The target was the DUF91 domain-containing protein from Campylobacter.

Target sequence: MEQFIDENKRYNKILVCENKVKLTLGCNGREFYKILIDTKDTSKLKNEIARCDYVIATTDLEGIIIYVELKGGDLQKAFDQILNTHNFLNEKFSKRYIAIAYTGTPEASSILQRNTIRFKKRSFQRPFTSTKALMLKYDLETQEISK

Starting minibinder: SLIGTPEFQSLNAFRRLVAIQDAYREEFERRAAGLGGEERERLRRETRRRSQQAQAEEMERELRRRQQ

The two are predicted to dock like this:
């Protein structure tokens, strides 16, 4: 069973699941918050700002933040939702990552290339993307997120 | 309440969400003391739901502030 960050700050693994799509983060002893951003309440907020699904961030509130979108729409929409969320949060993390699970399309390669450049200008690392489950890990020595 | 304090209002939106999540975690730890099994898990799920609702409400408030 996946540990819930709310009750225990020492996690071996974080699981995020949306629409039967999974992301796992191997935490390697580092503590992370998991914060649900898209609450599925569509009454007042849906038409004003689209948002990504989750954010995963180190508990020091300075090191690492990961913006997560799991099959919420097409790939370009996922990037737009992540940018909206980033602008909304006004956070000051040192390393910013993107993790997207998407439905494959012929345009995916060009969309990925454009948005990698777009987000690098905002100090994001190269996106992690997949048409399947995402399996990421925190590397204690480099303090980086990798596949 | 937490949300009404000047300290909370001075935080950026991300840190406000974290503060809410931490407050509910602390409430769970206090209420779960001495509980086990299904009773503890039921409380955990309930507290998680309440935490997520409070976070959603804070995001709605922040969004409205930015529209003014």

All structures here were modelled rather than measured, so every effect on binding should be read as a prediction.

The first candidate combined L17K, F28Y and R66P, and predicted affinity decreased sharply, leaving no reliable bound model. Binder L17 had grazed the target's hydrophobic I35, I37 and L89, while F28 had no lasting contact. Binder R66 had hydrogen-bonded to the backbone of target N87 and F88. Proline cannot donate those bonds and tends to break helices, and lysine is a poor match for a greasy patch, but neither explanation was tested separately.

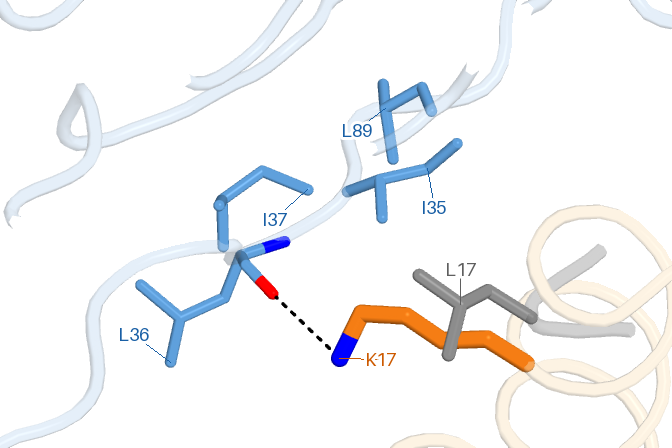
L17K is shown with the old side chain in gray, the new one in orange, and target I35, L36, I37 and L89 in blue. In every panel, a dashed line is a polar contact in that particular model; the text goes by what most predictions agree on, which may be fewer bonds.

A13L, Q21H and R25F, made together on the starting design, were predicted to be beneficial. Like alanine, binder L13 lay against target F88 and L89, and it added a backbone-to-backbone hydrogen bond with L89. Binder H21 exchanged glutamine's bond to the target K34 backbone for contact with target I5 and E7. R25F removed a positive charge near target K9 and set a ring against target E7. Better packing and less repulsion may both have helped, although the binder also shifted and its R15 gained a salt bridge to target E62. All three mutations entered the baseline.

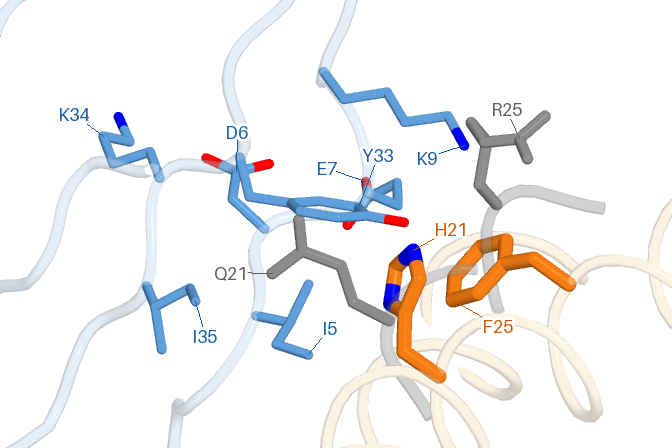
Q21H and R25F are shown with target I5, E7, K9, Y33 and K34.

With L13Q, Q52Y and M59L, predicted affinity decreased relative to the new baseline. Binder Q13 kept leucine's contacts, but Y52 gave up target Q3 and only brushed target F4 and L36. Binder M59 had reached target F4, L45 and F88, whereas the shorter, branched leucine reached only F88. Binder Q67 also lost its hydrogen bond to target E48. Looser packing along the binder's third helix was one possible cause, and the set was dropped.

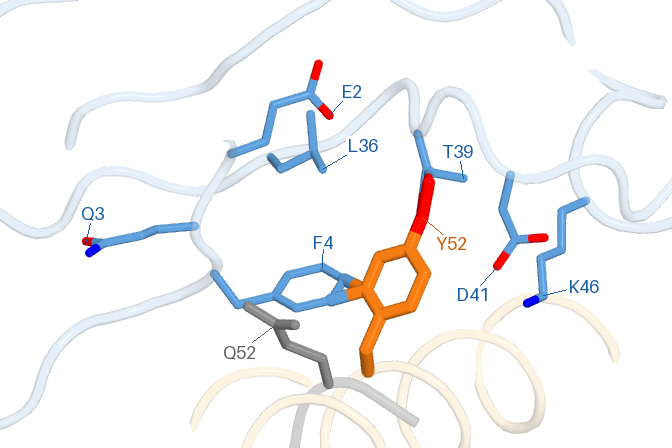
Q52Y appears with target Q3, F4, L36 and T39.

F14L alone was predicted to be neutral. Leucine preserved the backbone hydrogen bond to target L89 and the packing against target L89, E91 and F93, while losing the ring's contacts with target I35 and L61. A smaller hydrophobic side chain apparently filled enough of this pocket. The baseline kept F14.

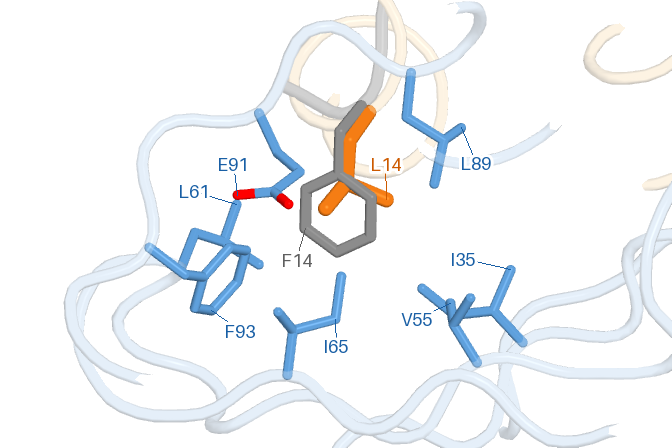
F14L is drawn among target I35, L61, L89, E91 and F93.

R64K left predicted affinity essentially unchanged and was not adopted. Neither arginine nor lysine made a persistent target contact from this third-helix position, and the charge stayed the same. The neighboring binder L63 traded target F88 for I49, with no evident net effect.

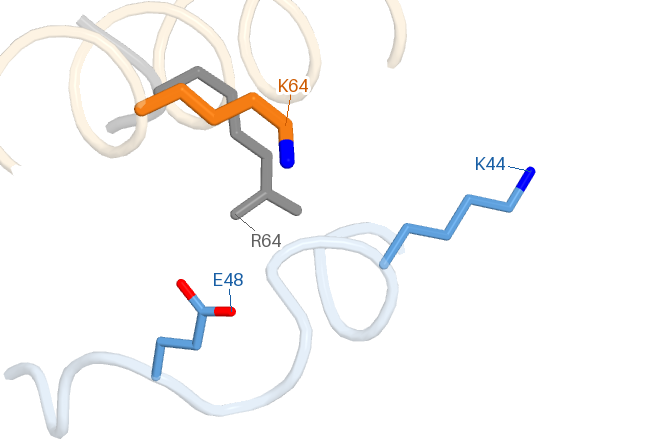
R64K is shown near target K44 and E48.

A candidate carrying L13W, E60W and R66Y was predicted to be strongly deleterious and could not be placed reliably on the target. In the baseline, binder L13 and R66 both touched target F88, and binder E60 touched target L45. Three large aromatics may have crowded this region, and tyrosine is unlikely to reproduce arginine's backbone hydrogen bonds. Their individual effects remained unknown, and none was kept.

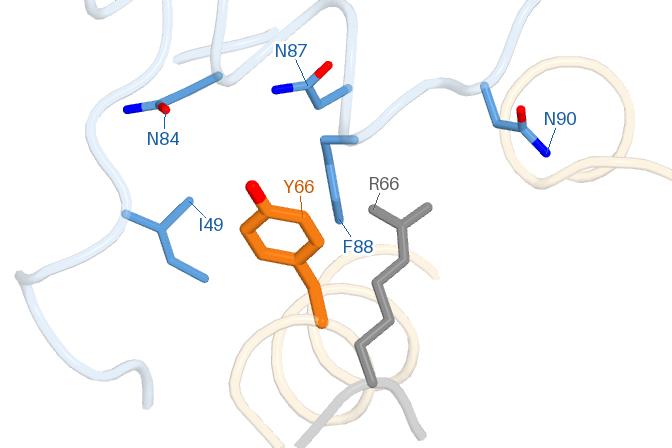
R66Y appears with target I49, N84, N87, F88 and N90.

Predicted affinity increased with G4E, which joined the baseline. This binder loop position had no stable target contact as either glycine or glutamate. Elsewhere, binder F14 gained contact with target V55, and binder A56 with target T39. Replacing a flexible glycine might have steadied the binder, but the contacts did not directly explain the gain.

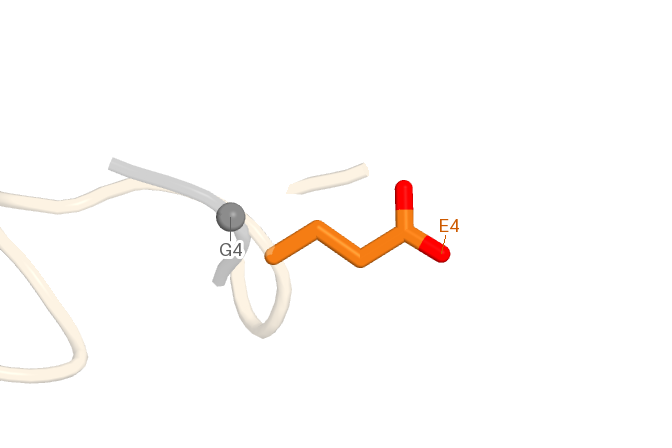
G4E is shown on the binder, with no target residue close enough to be drawn.

L63K produced a large decrease in predicted affinity. From the third helix, leucine had rested against target E48, I49 and F88, and lysine retained only F88. The binder moved, gaining some contacts but separating its F14 from target A57 and its A56 from target T39. No salt bridge to target E48 appeared, suggesting that this site valued hydrophobic packing over an opposing charge. L63 stayed.

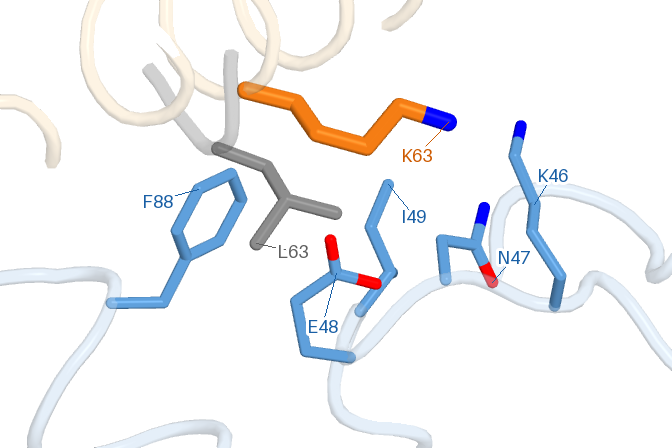
L63K is drawn with target K46, E48, I49 and F88.

The single mutation L13I was predicted to be highly deleterious. Isoleucine still touched target F88 and L89, but the backbone hydrogen bond to L89 disappeared, as did the contact between binder A56 and target T39. Isoleucine branches right next to the main chain, which may have hindered the close approach of the two backbones. Equal size and similar hydrophobicity did not make the isomers interchangeable, and leucine was retained.

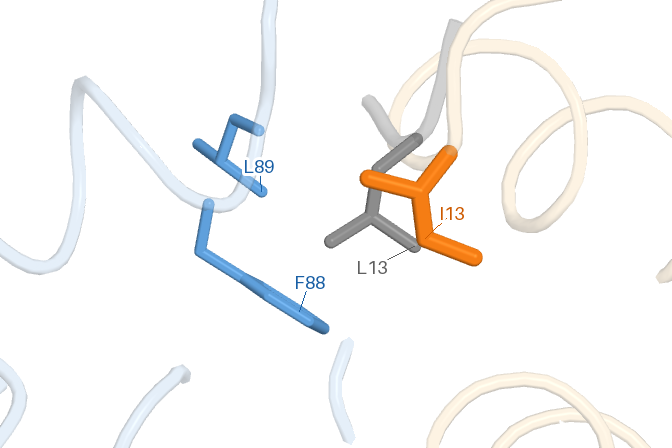
L13I is shown beside target F88 and L89.

When N12H, L13Y and R48N were combined, predicted affinity decreased steeply. Binder N12 had hydrogen-bonded to the target N90 backbone, whereas H12 lay against target L61 in a shifted pose. Binder Y13 still met target F88 and L89, but positions 13 and 14 both lost their backbone bonds to L89. Binder R15 switched its hydrogen bond from target L61 to Y33, and position 48 had no consistent contact before or after. Disrupted backbone pairing was a plausible cause, though it could not be assigned to one mutation. The baseline stood.

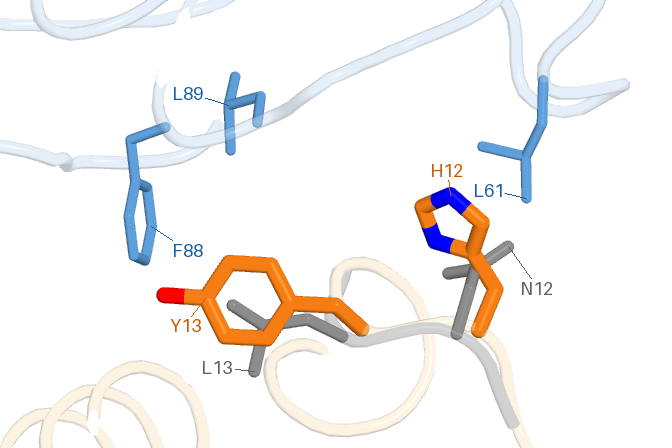
L13Y and N12H appear with target L61, F88 and L89, with the old binder laid onto the new pose.

F14R greatly decreased predicted affinity and yielded no dependable complex. The baseline's phenylalanine, on the second helix, sat among target I35, V55, A57, L89 and F93. Those nonpolar side chains offer little to compensate for stripping water from a charged group, which probably explained why arginine was rejected where leucine had been tolerated.

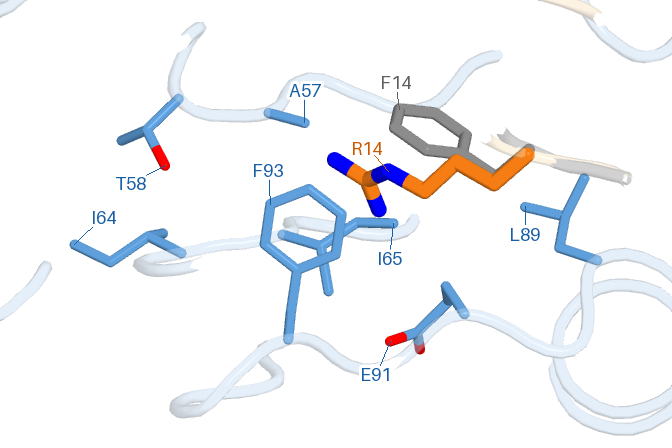
F14R is laid onto the earlier design's pose, near target A57, I65, L89, E91 and F93.

The combination of R15W, R44M and E62Y was predicted to be severely deleterious, with no trustworthy binding arrangement. Binder R15 had leaned on target L61 and hydrogen-bonded to its backbone, binder E62 had touched target F88, and binder R44 had only skimmed target I5. Losing arginine's bond or adding bulky rings at two contact sites could have been responsible, but there were no new contacts to settle the matter. All three were discarded.

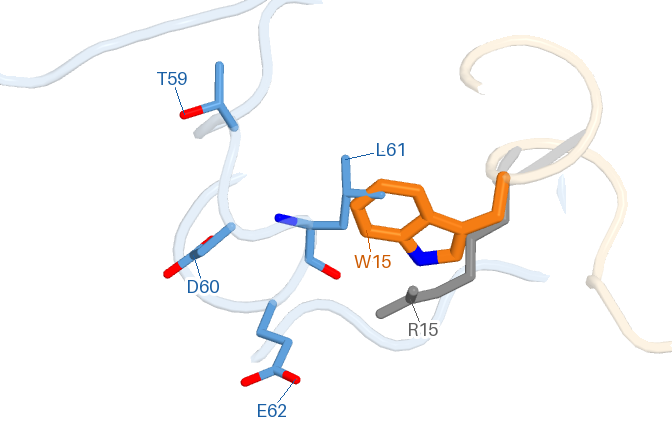
R15W is overlaid on the earlier design's pose, beside target T59, D60, L61 and E62.

For R44M with A56R and E60R, predicted affinity decreased substantially, and the baseline was unchanged. Binder M44 lost a marginal contact with target I5, and R56 touched target T39 as alanine had. Binder R60 settled against target L45, where glutamate had only brushed L45 and K46. Binder Q67 lost its hydrogen bond to target E48. These modest changes explained the size of the loss poorly, although extra positive charge near target K46 may have contributed.

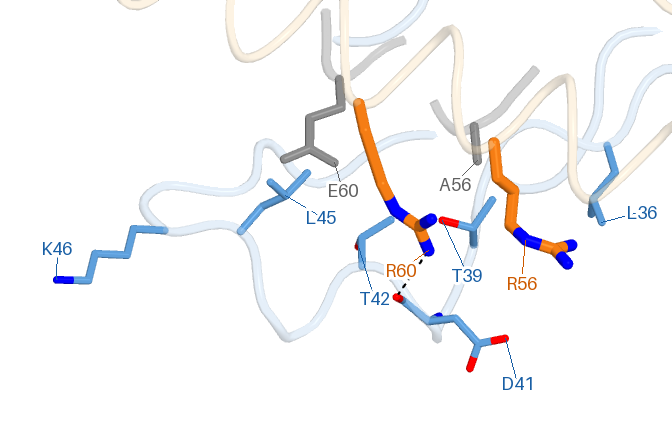
A56R and E60R are shown with target T39, D41, L45 and K46.

R48H was predicted to have a neutral effect. Arginine had made no sustained target contact in the baseline, and histidine only just reached target E7 and N8. Binder F25 gained contact with target D6, and binder E60 a hydrogen bond to the target K44 backbone. These additions brought no clear predicted advantage, so R48 remained.

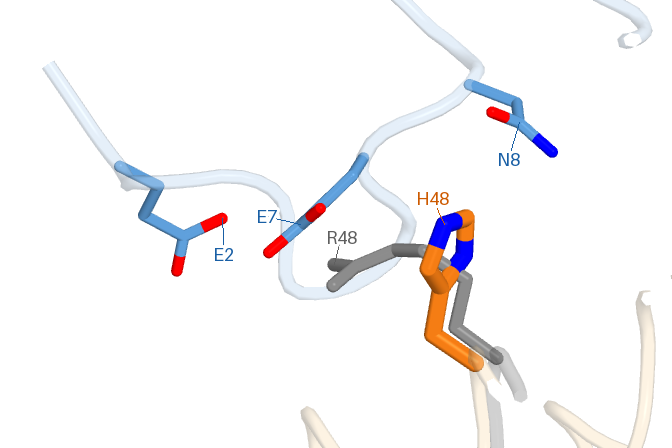
R48H appears with target E2, E7 and N8.

Predicted affinity decreased with R66I. Isoleucine maintained contact with target F88, but its side chain could not replace arginine's hydrogen bonds to the backbone of target N87 and F88. The pose shifted, and binder F14, A56 and L63 lost target V55, T39 and E48, respectively. Arginine's bonds therefore seemed to help position the whole binder, and R66 was kept.

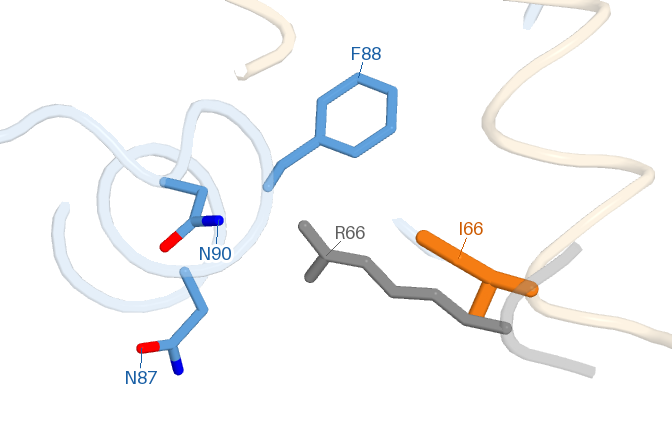
R66I is drawn beside target N87, F88 and N90.

Together, L13R, F14L and H21Y were predicted to be strongly deleterious. Binder R13 kept leucine's contacts and added a hydrogen bond to the target F88 backbone. Binder L14 held target L89 and F93 but lost I35, V55 and A57, while binder position 21 moved from target Y33 to I5. As the pose changed, binder R66 also lost its bond to target N87. Because F14L had been neutral on an earlier baseline, the other mutations or the combination were likelier causes. None was carried forward.

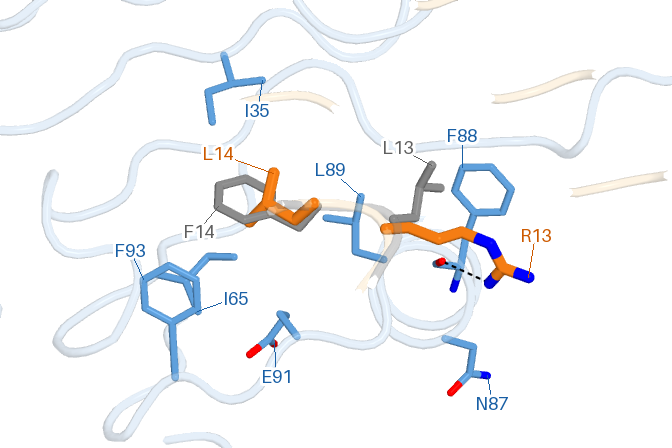
F14L and L13R are shown among target I35, N87, F88, L89 and F93.

With F14Q, predicted affinity decreased sharply, and no credible bound model emerged. Glutamine placed a polar amide where the ring had met target I35, V55, A57, L89 and F93. Alongside the leucine and arginine results, this suggested that the pocket needed a hydrophobic occupant and resisted polarity even without a charge. F14 stayed in place.

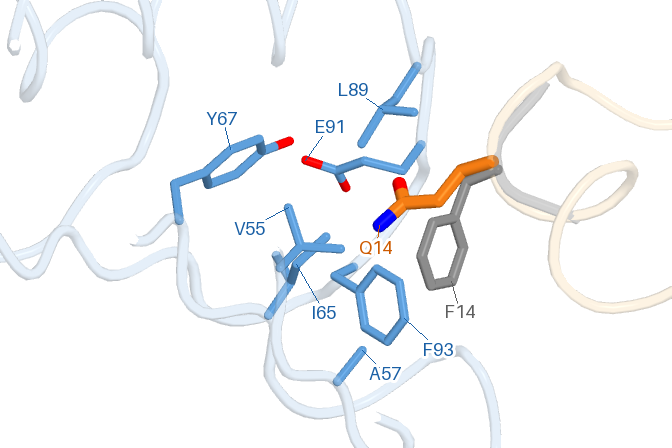
F14Q is laid onto the earlier design's pose, with target V55, A57, I65, L89 and F93.

Q55I was predicted to be beneficial and was added to the baseline. On the binder's third helix, glutamine had made glancing contact with target I35, and isoleucine lightly touched both I35 and L36. A nonpolar side chain may have suited that hydrophobic edge better than an amide, though such faint contacts offered only a partial explanation.

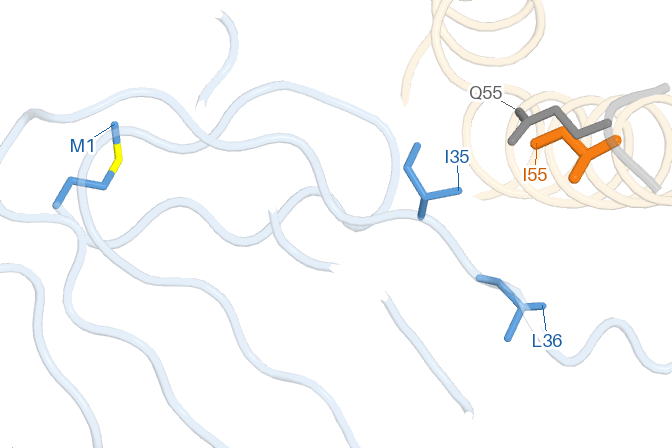
Q55I appears with target M1, I35 and L36.

The best design overall carried G4E, A13L, Q21H, R25F and Q55I. Its predicted affinity was far higher than that of the starting design, and its interface was modelled with confidence.

Final sequence: SLIETPEFQSLNLFRRLVAIHDAYFEEFERRAAGLGGEERERLRRETRRRSQQAIAEEMERELRRRQQ

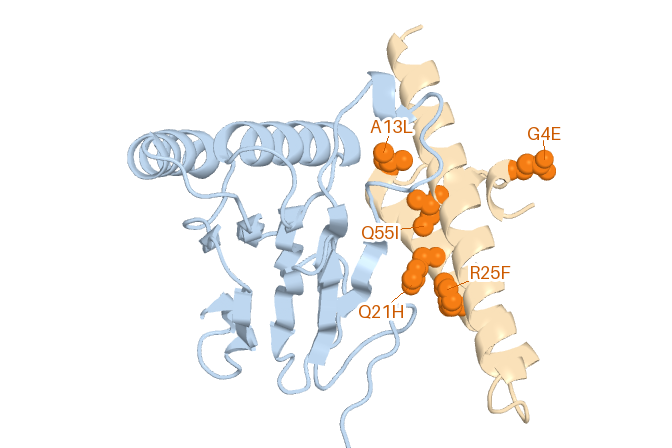
The whole final complex is shown with the target in pale blue, the binder in pale orange, and the side chains that differ from the start as orange spheres.

The predictions favored a binder that paired closely with the target's backbone from N87 to N90 while covering the hydrophobic surface beside it. Binder N12 bonded to target N90, the backbones of binder L13 and F14 to target L89, and binder R66 to target N87 and F88. Leucine was the best-supported choice at binder position 13, and arginine at 66. Position 14 called for a hydrophobic side chain in the pocket formed by target I35, V55, A57, L89 and F93, with phenylalanine retained and leucine tolerated when tried alone. Binder L63 and M59 added nonpolar packing around target F88, with the evidence for L63 more direct.

Around that core, binder R15 bonded to the target L61 backbone, and binder V18 covered target Y33, I35 and L61. Binder H21, F25, R44 and R48 gathered around target E7, with R48 forming a salt bridge in the final model. The predictions supported H21 and F25 only as a set with L13, whereas E4 and I55 each helped individually despite little or no direct contact. They argued against polar or charged residues at binder position 14, isoleucine at 13, lysine at 63, and giving up the hydrogen bonds at 66. More tentatively, since these came only in combinations, they also disfavored new bulky aromatics around target F88 and added arginines at binder positions 56 and 60.